Mutations in a minibinder against a cyanobacterial PIN family toxin

Target, a putative PIN family toxin component of a toxin-antitoxin system from Cyanophyceae: MRLVLDTNVLLAAFLSRGACHDLLEHAQQHHQIVLSAFILEEFSSKLAGKFRVPGPVIDSATQLLTATAELVVPVPLAAPVCRDPDDDWILATALAGACGCLVTGDKDLLAIEEHAGCRILAPAAFWRFEADQSEGR

Starting binder, 70 residues: LFFLVFRVLMLPEGDDKEFRELMEDIRRKIIERGVDVQRVVDFIKKNMQYFNESNKAYGRELIKAVRELN

Computed backbone of the complex, before any changes:
Amino acid sequence: MRLVLDTNVLLAAFLSRGACHDLLEHAQQHHQIVLSAFILEEFSSKLAGKFRVPGPVIDSATQLLTATAELVVPVPLAAPVCRDPDDDWILATALAGACGCLVTGDKDLLAIEEHAGCRILAPAAFWRFEADQSEGR
Amino acid sequence: LFFLVFRVLMLPEGDDKEFRELMEDIRRKIIERGVDVQRVVDFIKKNMQYFNESNKAYGRELIKAVRELN
């Protein structure tokens, strides 16, 4: 399936061992990750600012992400959906990519549950969702 | 697998138990997925140069452990 991992899921996958890392590696191998310049810039900015990761290391991380990802150019949503306009850009990325799901820990996004055919899921919920989708084989 | 390299390079000094666990996970993934050992070594070398000496020491140990798979 086609999916977006939100910026904080990508950050957690980079910075820690756990569910987000496993999810990222699994999605790179078995699904089509969709990204946009917005998500990549937010990822890079937070690594540089909050986590003080060296610039060349950030470049290596973004190259790993983009090597298996499809980059799309989101169009602004017709009207604001989220309180945070940055969350609207994440939704717009999922729409531009025709994604089946958006994986996030953000409660405001999760409360939407689904937007324009894209399911909005917590990382833990992804595995159940994926299993339900793959049983039709 | 390549993201695990960043974790090795960002480990706090003295976290040797975690290093061994990460190292073994990386070695297992290289074997299971048939990843080119030299590609992994080159990736470690490229990134470790931007870290302190403690992190570089972990990077060098990881390179050694990965080369043993050849």
């Amino acid at each position: 399936m086609r999916l977006v991992l939100d910026t904080n899921v990508l950050l957690a996958a980079f910075l820690s061992r756990g569910a987000c890392h496993d999810l990222l590696e699994h999605a790179q191998q078995h699904h089509q990750i969709v990204l946009s310049a917005f998500i990549l810039e937010e990822f890079s900015s937070k690594l540089a600012g909050k986590f003080r990761v060296p610039g060349p290391v950030i470049d290596s991380a973004t190259q790993l992400l983009t090597a298996t990802a499809e980059l799309v150019v989101p169009v602004p949503l017709a009207a604001p959906v989220c309180r945070d306009p940055d969350d609207d850009w994440i939704l717009a990325t999922a729409l531009a990519g025709a994604c089946g799901c958006l994986v996030t820990g953000d409660k405001d996004l999760l409360a939407i549950e689904e937007h324009a055919g894209c399911r909005i899921l917590a990382p833990a919920a992804f595995w159940r969702f994926e299993a339900d989708q793959s049983e039709g084989r | 697998l390549f993201f695990l390299v960043f974790r090795v390079l960002m480990l706090p000094e003295g976290d040797d138990k975690e290093f061994r666990e990460l190292m073994e996970d990386i070695r297992r993934k290289i074997i299971e997925r048939g990843v080119d050992v030299q590609r992994v070594v080159d990736f470690i070398k490229k990134n470790m140069q931007y870290f302190n000496e403690s992190n570089k020491a972990y990077g060098r140990e990881l390179i050694k452990a990965v080369r043993e798979l050849n």

The site was a mostly helical surface. Target Phe14, Leu24, Ala61, Leu64 and Leu65 formed a hydrophobic patch, which the binder met with helix 1. Two charged target residues, Arg17 in a loop and Glu25 in a helix, faced binder helix 2, while target Pro54, Pro56, Val57 and Ser60 lay against binder helix 3.

All structures and outcomes here were computed, and none was measured in an assay. Each mutant was made from, and compared with, the best design up to that point, called the working design.

Mutant 1. With F3M in helix 1 and R33N in helix 2, the binder was predicted to bind worse than the starting design. Binder Phe3 had reached all five residues of the hydrophobic patch, and binder Arg33 had formed a salt bridge with target Glu25. The mutant could not be placed reliably on the target, so its contacts were unknown. A flexible methionine may have filled the patch less well, and a short, neutral asparagine cannot form a salt bridge, but the two effects could not be separated.

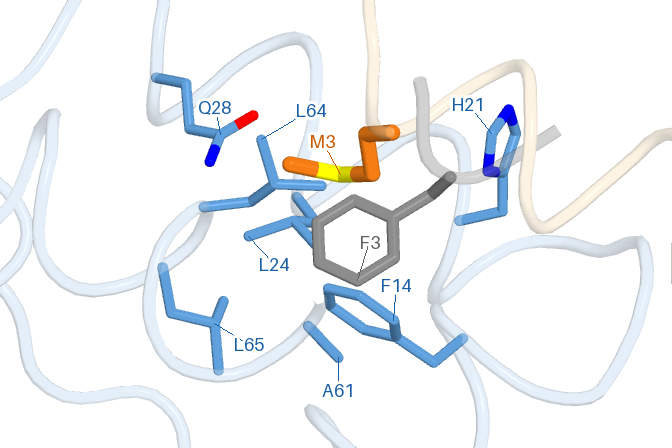
F3M, with the old side chain in gray, the new one in orange and target residues, including Phe14, Leu24 and Leu64, in blue. Throughout, dashed lines are the polar contacts of just the one model drawn; only those that persist from model to model count as bonds in the text.

Mutant 2. F3I and F6L, both in helix 1, gave a design that was predicted to bind better. Binder Ile3 kept target Phe14, Leu24 and Leu64, gave up Ala61 and Leu65, and added His21. Binder Phe6 had touched target Phe14, Val57, Ser60, Ala61 and Leu64, whereas Leu6 met only Ala61 in this model. Elsewhere, binder Met10 moved from target Phe14 to Leu15 and Val53, binder Glu21 reached target Arg17, and binder Phe43 left target Leu64. Two smaller hydrophobic side chains may have let the helix settle more comfortably, though neither mutation could be credited alone. This became the working design.

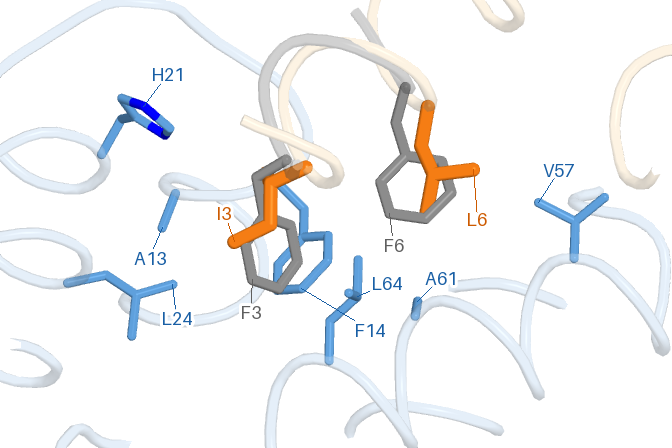
F3I and F6L among target residues including Phe14, His21, Leu24, Ala61 and Leu64.

Mutant 3. The helix 1 pair F2Y and L6V was predicted to bind far worse. Binder Phe2 had rested on target Leu64 and binder Leu6 on target Ala61, and no dependable model of the mutant complex emerged. Tyrosine may have brought a hydroxyl into a nonpolar contact, while valine is shorter than leucine and less suited to a helix. Either or both could have caused the drop.

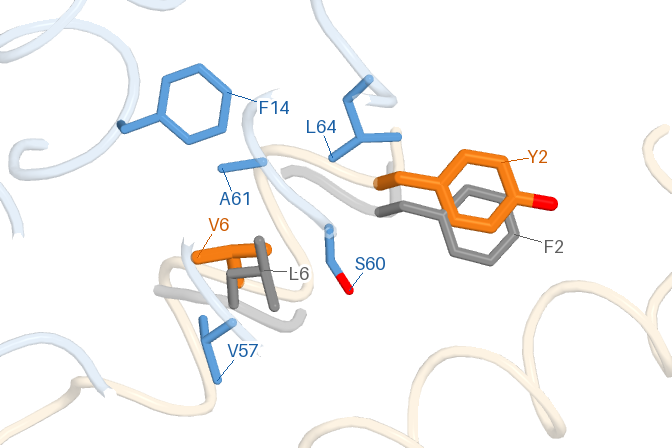
F2Y and L6V with target Phe14, Val57, Ser60, Ala61 and Leu64.

Mutant 4. I3W was predicted to bind worse. Binder Trp3 lost target His21 but spread over target Ala13, Phe14, Leu24, Phe43, Ala61, Leu64 and Leu65, and hydrogen bonded to the backbone of Ala61. Around it, binder Leu6 gained target Val57, binder Phe43 regained target Leu64, binder Met10 exchanged target Leu15 for Phe14, and binder Glu21 lost target Arg17. The bulky indole seemed to shift how the binder sat, and its wider reach did not make a better interface.

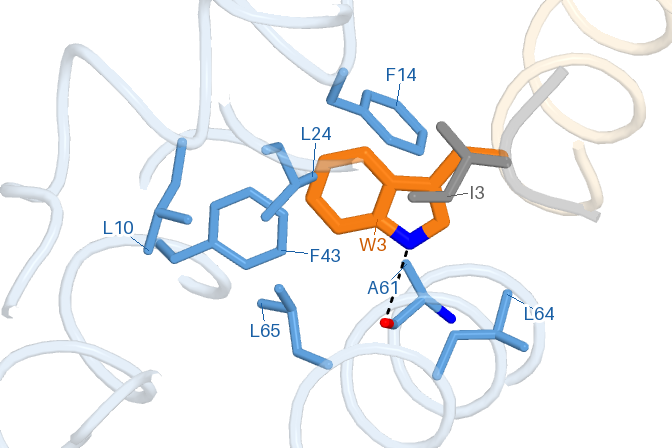
I3W among target residues including Phe14, Leu24, Phe43, Ala61 and Leu65.

Mutant 5. At the same position, I3N was predicted to bind far worse. Binder Ile3 had nestled among target Phe14, His21, Leu24 and Leu64, and with asparagine the binder's placement became uncertain. The two side chains are not far apart in size, so polarity was the likely cause: an amide buried among nonpolar groups gives up its water and gets little back.

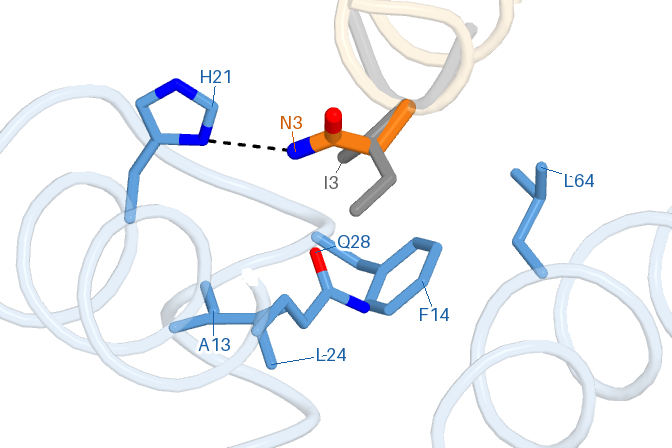
I3N with target Ala13, Phe14, His21, Leu24, Gln28 and Leu64.

Mutant 6. When N47F was made in helix 3, the design was predicted to bind far worse. Binder Asn47 had lain against target Val57 and hydrogen bonded to target Ser60. The mutant gave no trustworthy arrangement to inspect. Phenylalanine cannot make that side-chain hydrogen bond, and its ring may also have been too large for the space.

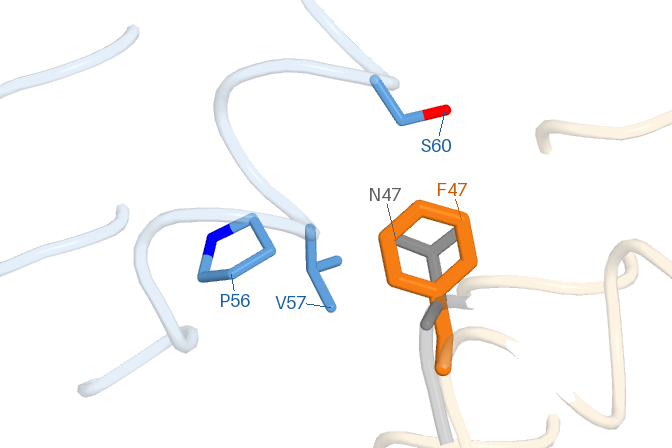
N47F beside target Pro56, Val57 and Ser60.

Mutant 7. K29S, in helix 2, was predicted to bind worse. In the working design, binder Lys29 formed a salt bridge with target Glu25. Ser29 made no lasting contact with the target, and binder Glu21 also came away from target Arg17. Serine has neither the length nor the charge of lysine, and losing the ion pair probably loosened this edge of the interface.

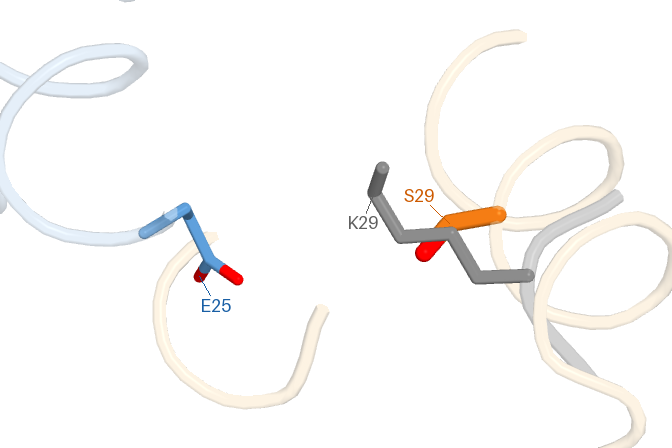
K29S opposite target Glu25.

Mutant 8. R7Q, in helix 1, was predicted to bind far better. Binder Arg7 had run along target residues Phe14 to Arg17 and hydrogen bonded to the backbone of Ser16, but its positive charge sat close to that of target Arg17. Gln7 stayed against target Phe14, Leu15 and Ser16, and hydrogen bonded to the backbones of Ala13, Ser16 and Arg17. A neutral amide can both donate and accept hydrogen bonds, so it plausibly matched this stretch of backbone while relieving the repulsion. R7Q joined F3I and F6L in the working design.

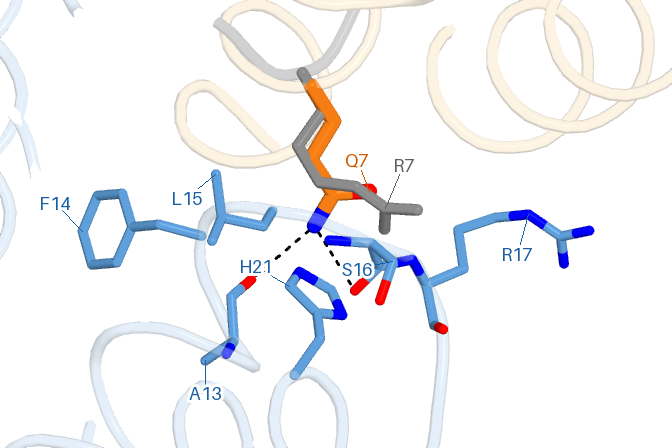
R7Q alongside target Ala13, Phe14, Leu15, Ser16, Arg17 and His21.

Mutant 9. Carrying I3Y and L6M, the binder was predicted to bind far worse. Binder Tyr3 traded target His21 for Ala61 and Leu65 and, like tryptophan earlier, hydrogen bonded to the backbone of Ala61. Binder Leu6 by now touched target Phe14 as well as Ala61, and Met6 added Val57 and Ser60. Binder Leu4, Gln7 and Met10 also gained contacts, while binder Glu21 again lost target Arg17. The extra bulk may have disturbed the seating of helix 1, but the contacts did not explain so large a drop, and neither mutation was tested alone.

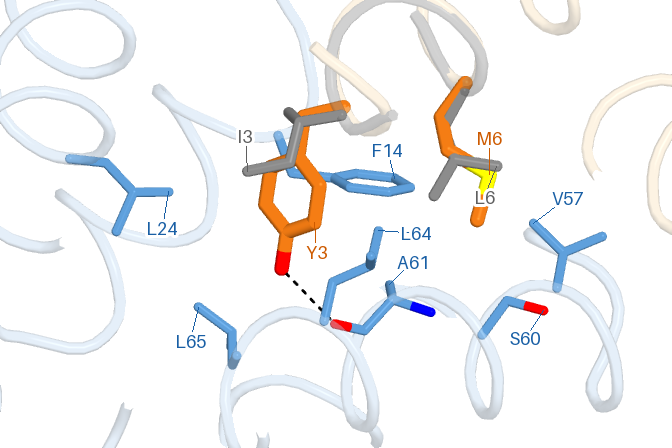
I3Y and L6M among target residues including Phe14, Leu24, Val57, Ala61 and Leu64.

Mutant 10. The charge reversal R67E, in helix 4, left predicted binding about the same. Neither arginine nor glutamate held a contact with the target, so charge at this position appeared to matter little. The mutation was not kept.

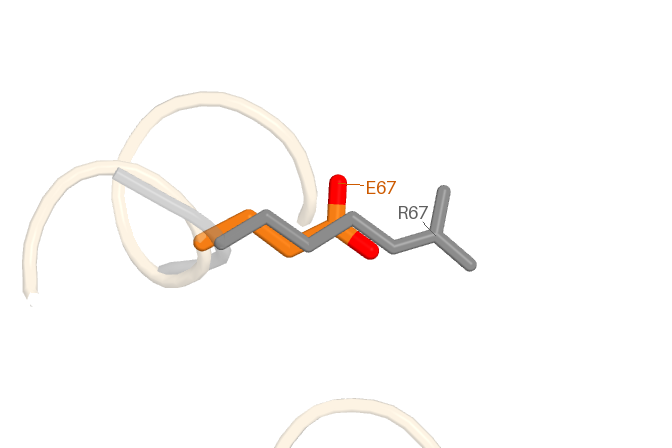
R67E, with no target residue near enough to be drawn.

Mutant 11. M23R was predicted to bind about as well as the working design. Although binder position 23 belonged to helix 2, which supplied salt bridges, neither side chain there engaged the target consistently. That probably explained why a new charge was tolerated. Met23 stayed.

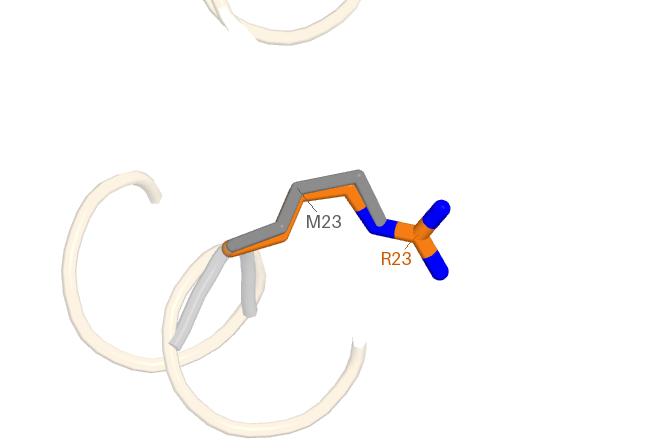
M23R, with no target residue close enough to appear.

Mutant 12. Y50F, in helix 3, made no real difference to predicted binding. Binder Phe50 covered target Pro54, Pro56 and Val57 just as Tyr50 had, suggesting that the hydroxyl contributed little. The working design kept tyrosine.

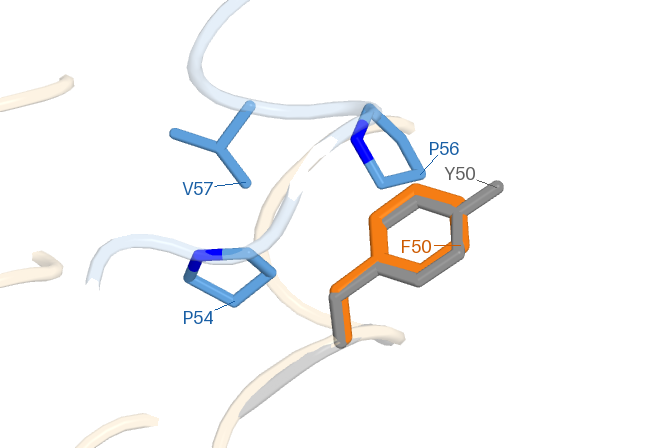
Y50F beside target Pro54, Pro56 and Val57.

Mutant 13. With Y50N, the design was predicted to bind far worse. Binder Asn50 still reached target Pro54, Pro56 and Val57, so its partners alone did not account for the result. Aromatic rings stack well on proline, and a small polar amide probably covered this nonpolar surface much less effectively.

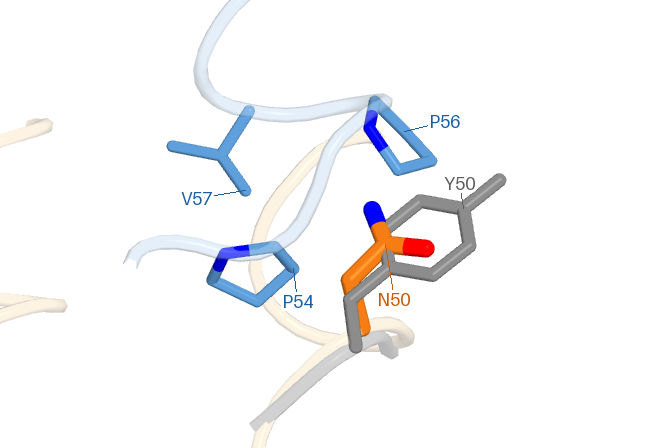
Y50N beside target Pro54, Pro56 and Val57.

Mutant 14. F2I, at the start of helix 1, was predicted to bind far worse. Both binder Phe2 and Ile2 leaned on target Leu64, and the contacts offered no explanation. Possibly the broad ring shielded that leucine in a way that the shorter, branched isoleucine could not.

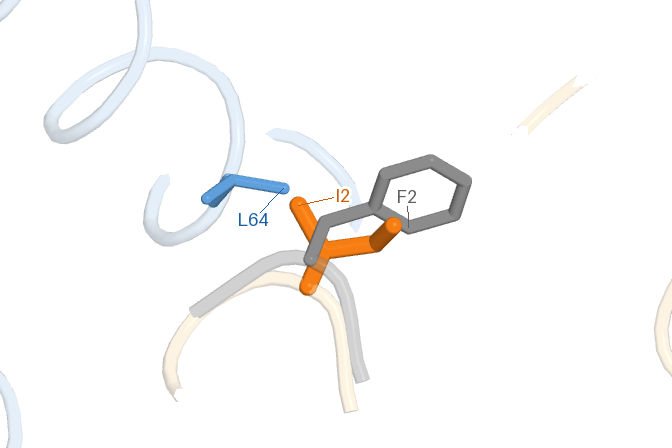
F2I next to target Leu64.

Mutant 15. Predicted binding was essentially unchanged by K29R. Binder Arg29 preserved the salt bridge that lysine had made with target Glu25 and also lay against its side chain. Taken with the serine mutant, this suggested that a long, positive side chain was what counted. Lys29 was retained.

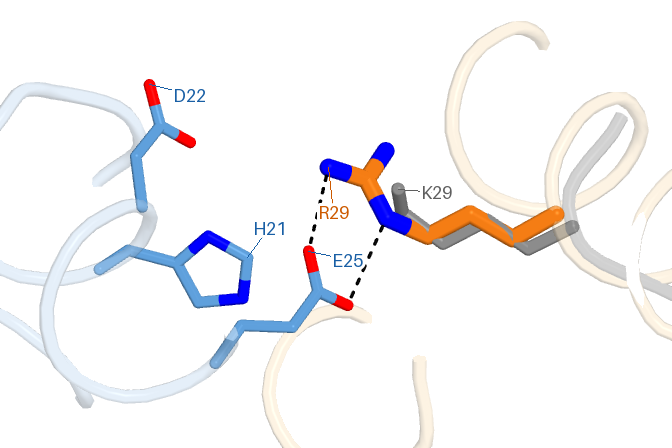
K29R near target His21, Asp22 and Glu25.

Mutant 16. I3F combined with A57K, in helix 4, was predicted to bind about the same. Binder Phe3 resumed its original contacts, taking target Ala61 and Leu65 in place of His21, and binder position 57 had no stable target partner before or after. Binder Leu4, Leu6 and Gln7 picked up contacts, and binder Met10 lost target Leu15. Unless the mutations offset each other, phenylalanine served as well as isoleucine, hinting that the gain in mutant 2 need not have come from F3I. Neither mutation was carried forward.

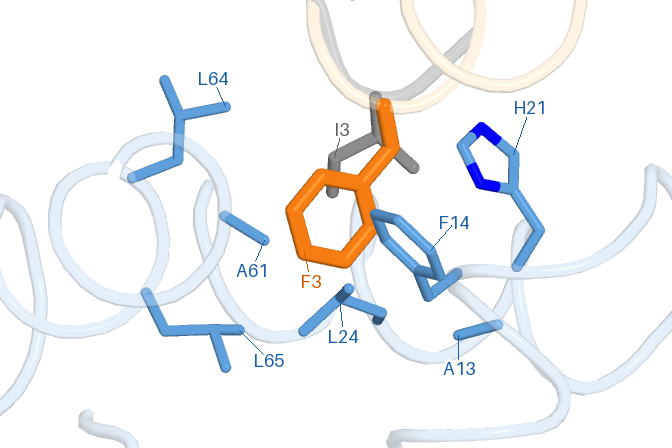
I3F among target residues including Phe14, His21, Leu24, Ala61, Leu64 and Leu65.

Mutant 17. Y50I was predicted to bind far worse. Binder Ile50 held target Pro54 and Pro56 but lost Val57. In helix 1, binder Leu6 exchanged target Phe14 for Ser60, binder Met10 lost target Leu15, and binder Gln7 added a hydrogen bond to the backbone of target Phe14. Since phenylalanine was tolerated at position 50 and neither asparagine nor isoleucine was, the site seemed to need a large, flat ring more than hydrophobicity alone.

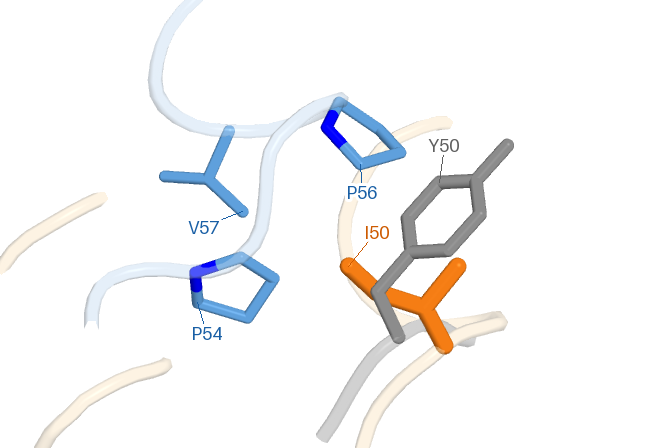
Y50I beside target Pro54, Pro56 and Val57.

Mutant 18. L1M, in the loop at the binder's N terminus, was predicted to bind better. Leu1 in the working design only grazed target Glu25, and Met1 did the same, so the contacts left the gain unexplained. The mutation was kept.

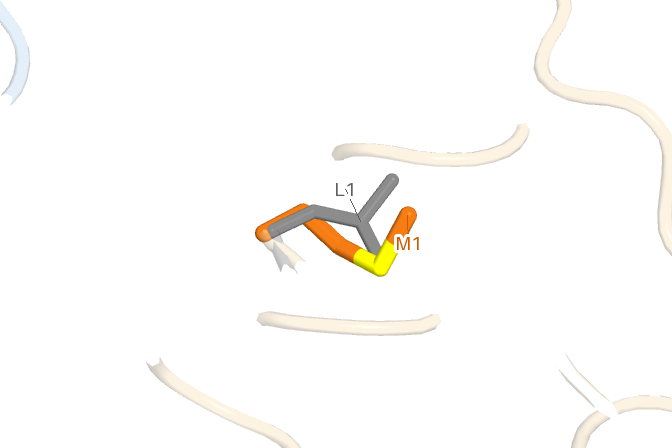
L1M, with no target residue near enough to be drawn.

Mutant 18 was the best design overall. It carried L1M, F3I, F6L and R7Q, had a confidently modelled interface, and was predicted to bind far better than the starting binder.

Final sequence: MFILVLQVLMLPEGDDKEFRELMEDIRRKIIERGVDVQRVVDFIKKNMQYFNESNKAYGRELIKAVRELN

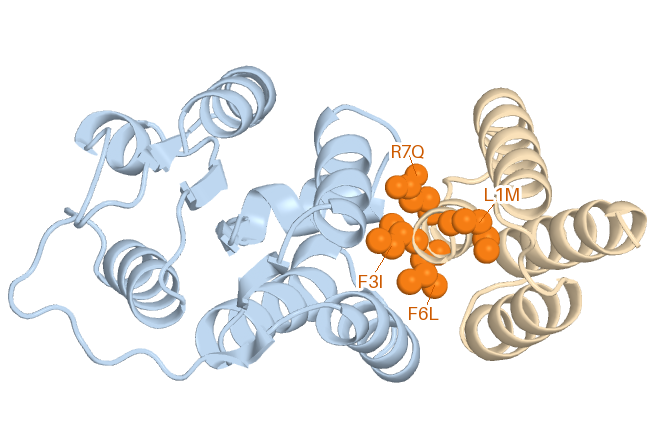
The final complex, with the target in pale blue, the binder in pale orange and the side chains that differ from the start as orange spheres.

Against this target, the predictions favored a binder whose helix 1 fitted the hydrophobic patch without excess bulk: phenylalanine at position 2 over target Leu64, isoleucine or phenylalanine at position 3 against target Phe14, Leu24 and Leu64, and leucine at position 6, though that position was only ever changed alongside another. The clearest gain came from neutral glutamine at binder position 7, hydrogen bonded to the target backbone at Ala13, Ser16 and Arg17. Methionine was preferred to leucine at binder position 1 for no evident reason.

On the flanks, they favored lysine or arginine at binder position 29 to pair with target Glu25, a small hydrogen-bonding asparagine at position 47 for target Ser60, and an aromatic ring at position 50 over target Pro54, Pro56 and Val57. In the final model, binder Arg33 also paired with target Glu25, and binder Glu18, Glu21 and Asp25 with target Arg17, but none of these was tested individually. The binder substitutions to avoid, by these predictions, were polar or oversized side chains at position 3, isoleucine at 2, positive arginine at 7, a short neutral residue at 29, a bulky ring at 47 and loss of the ring at 50.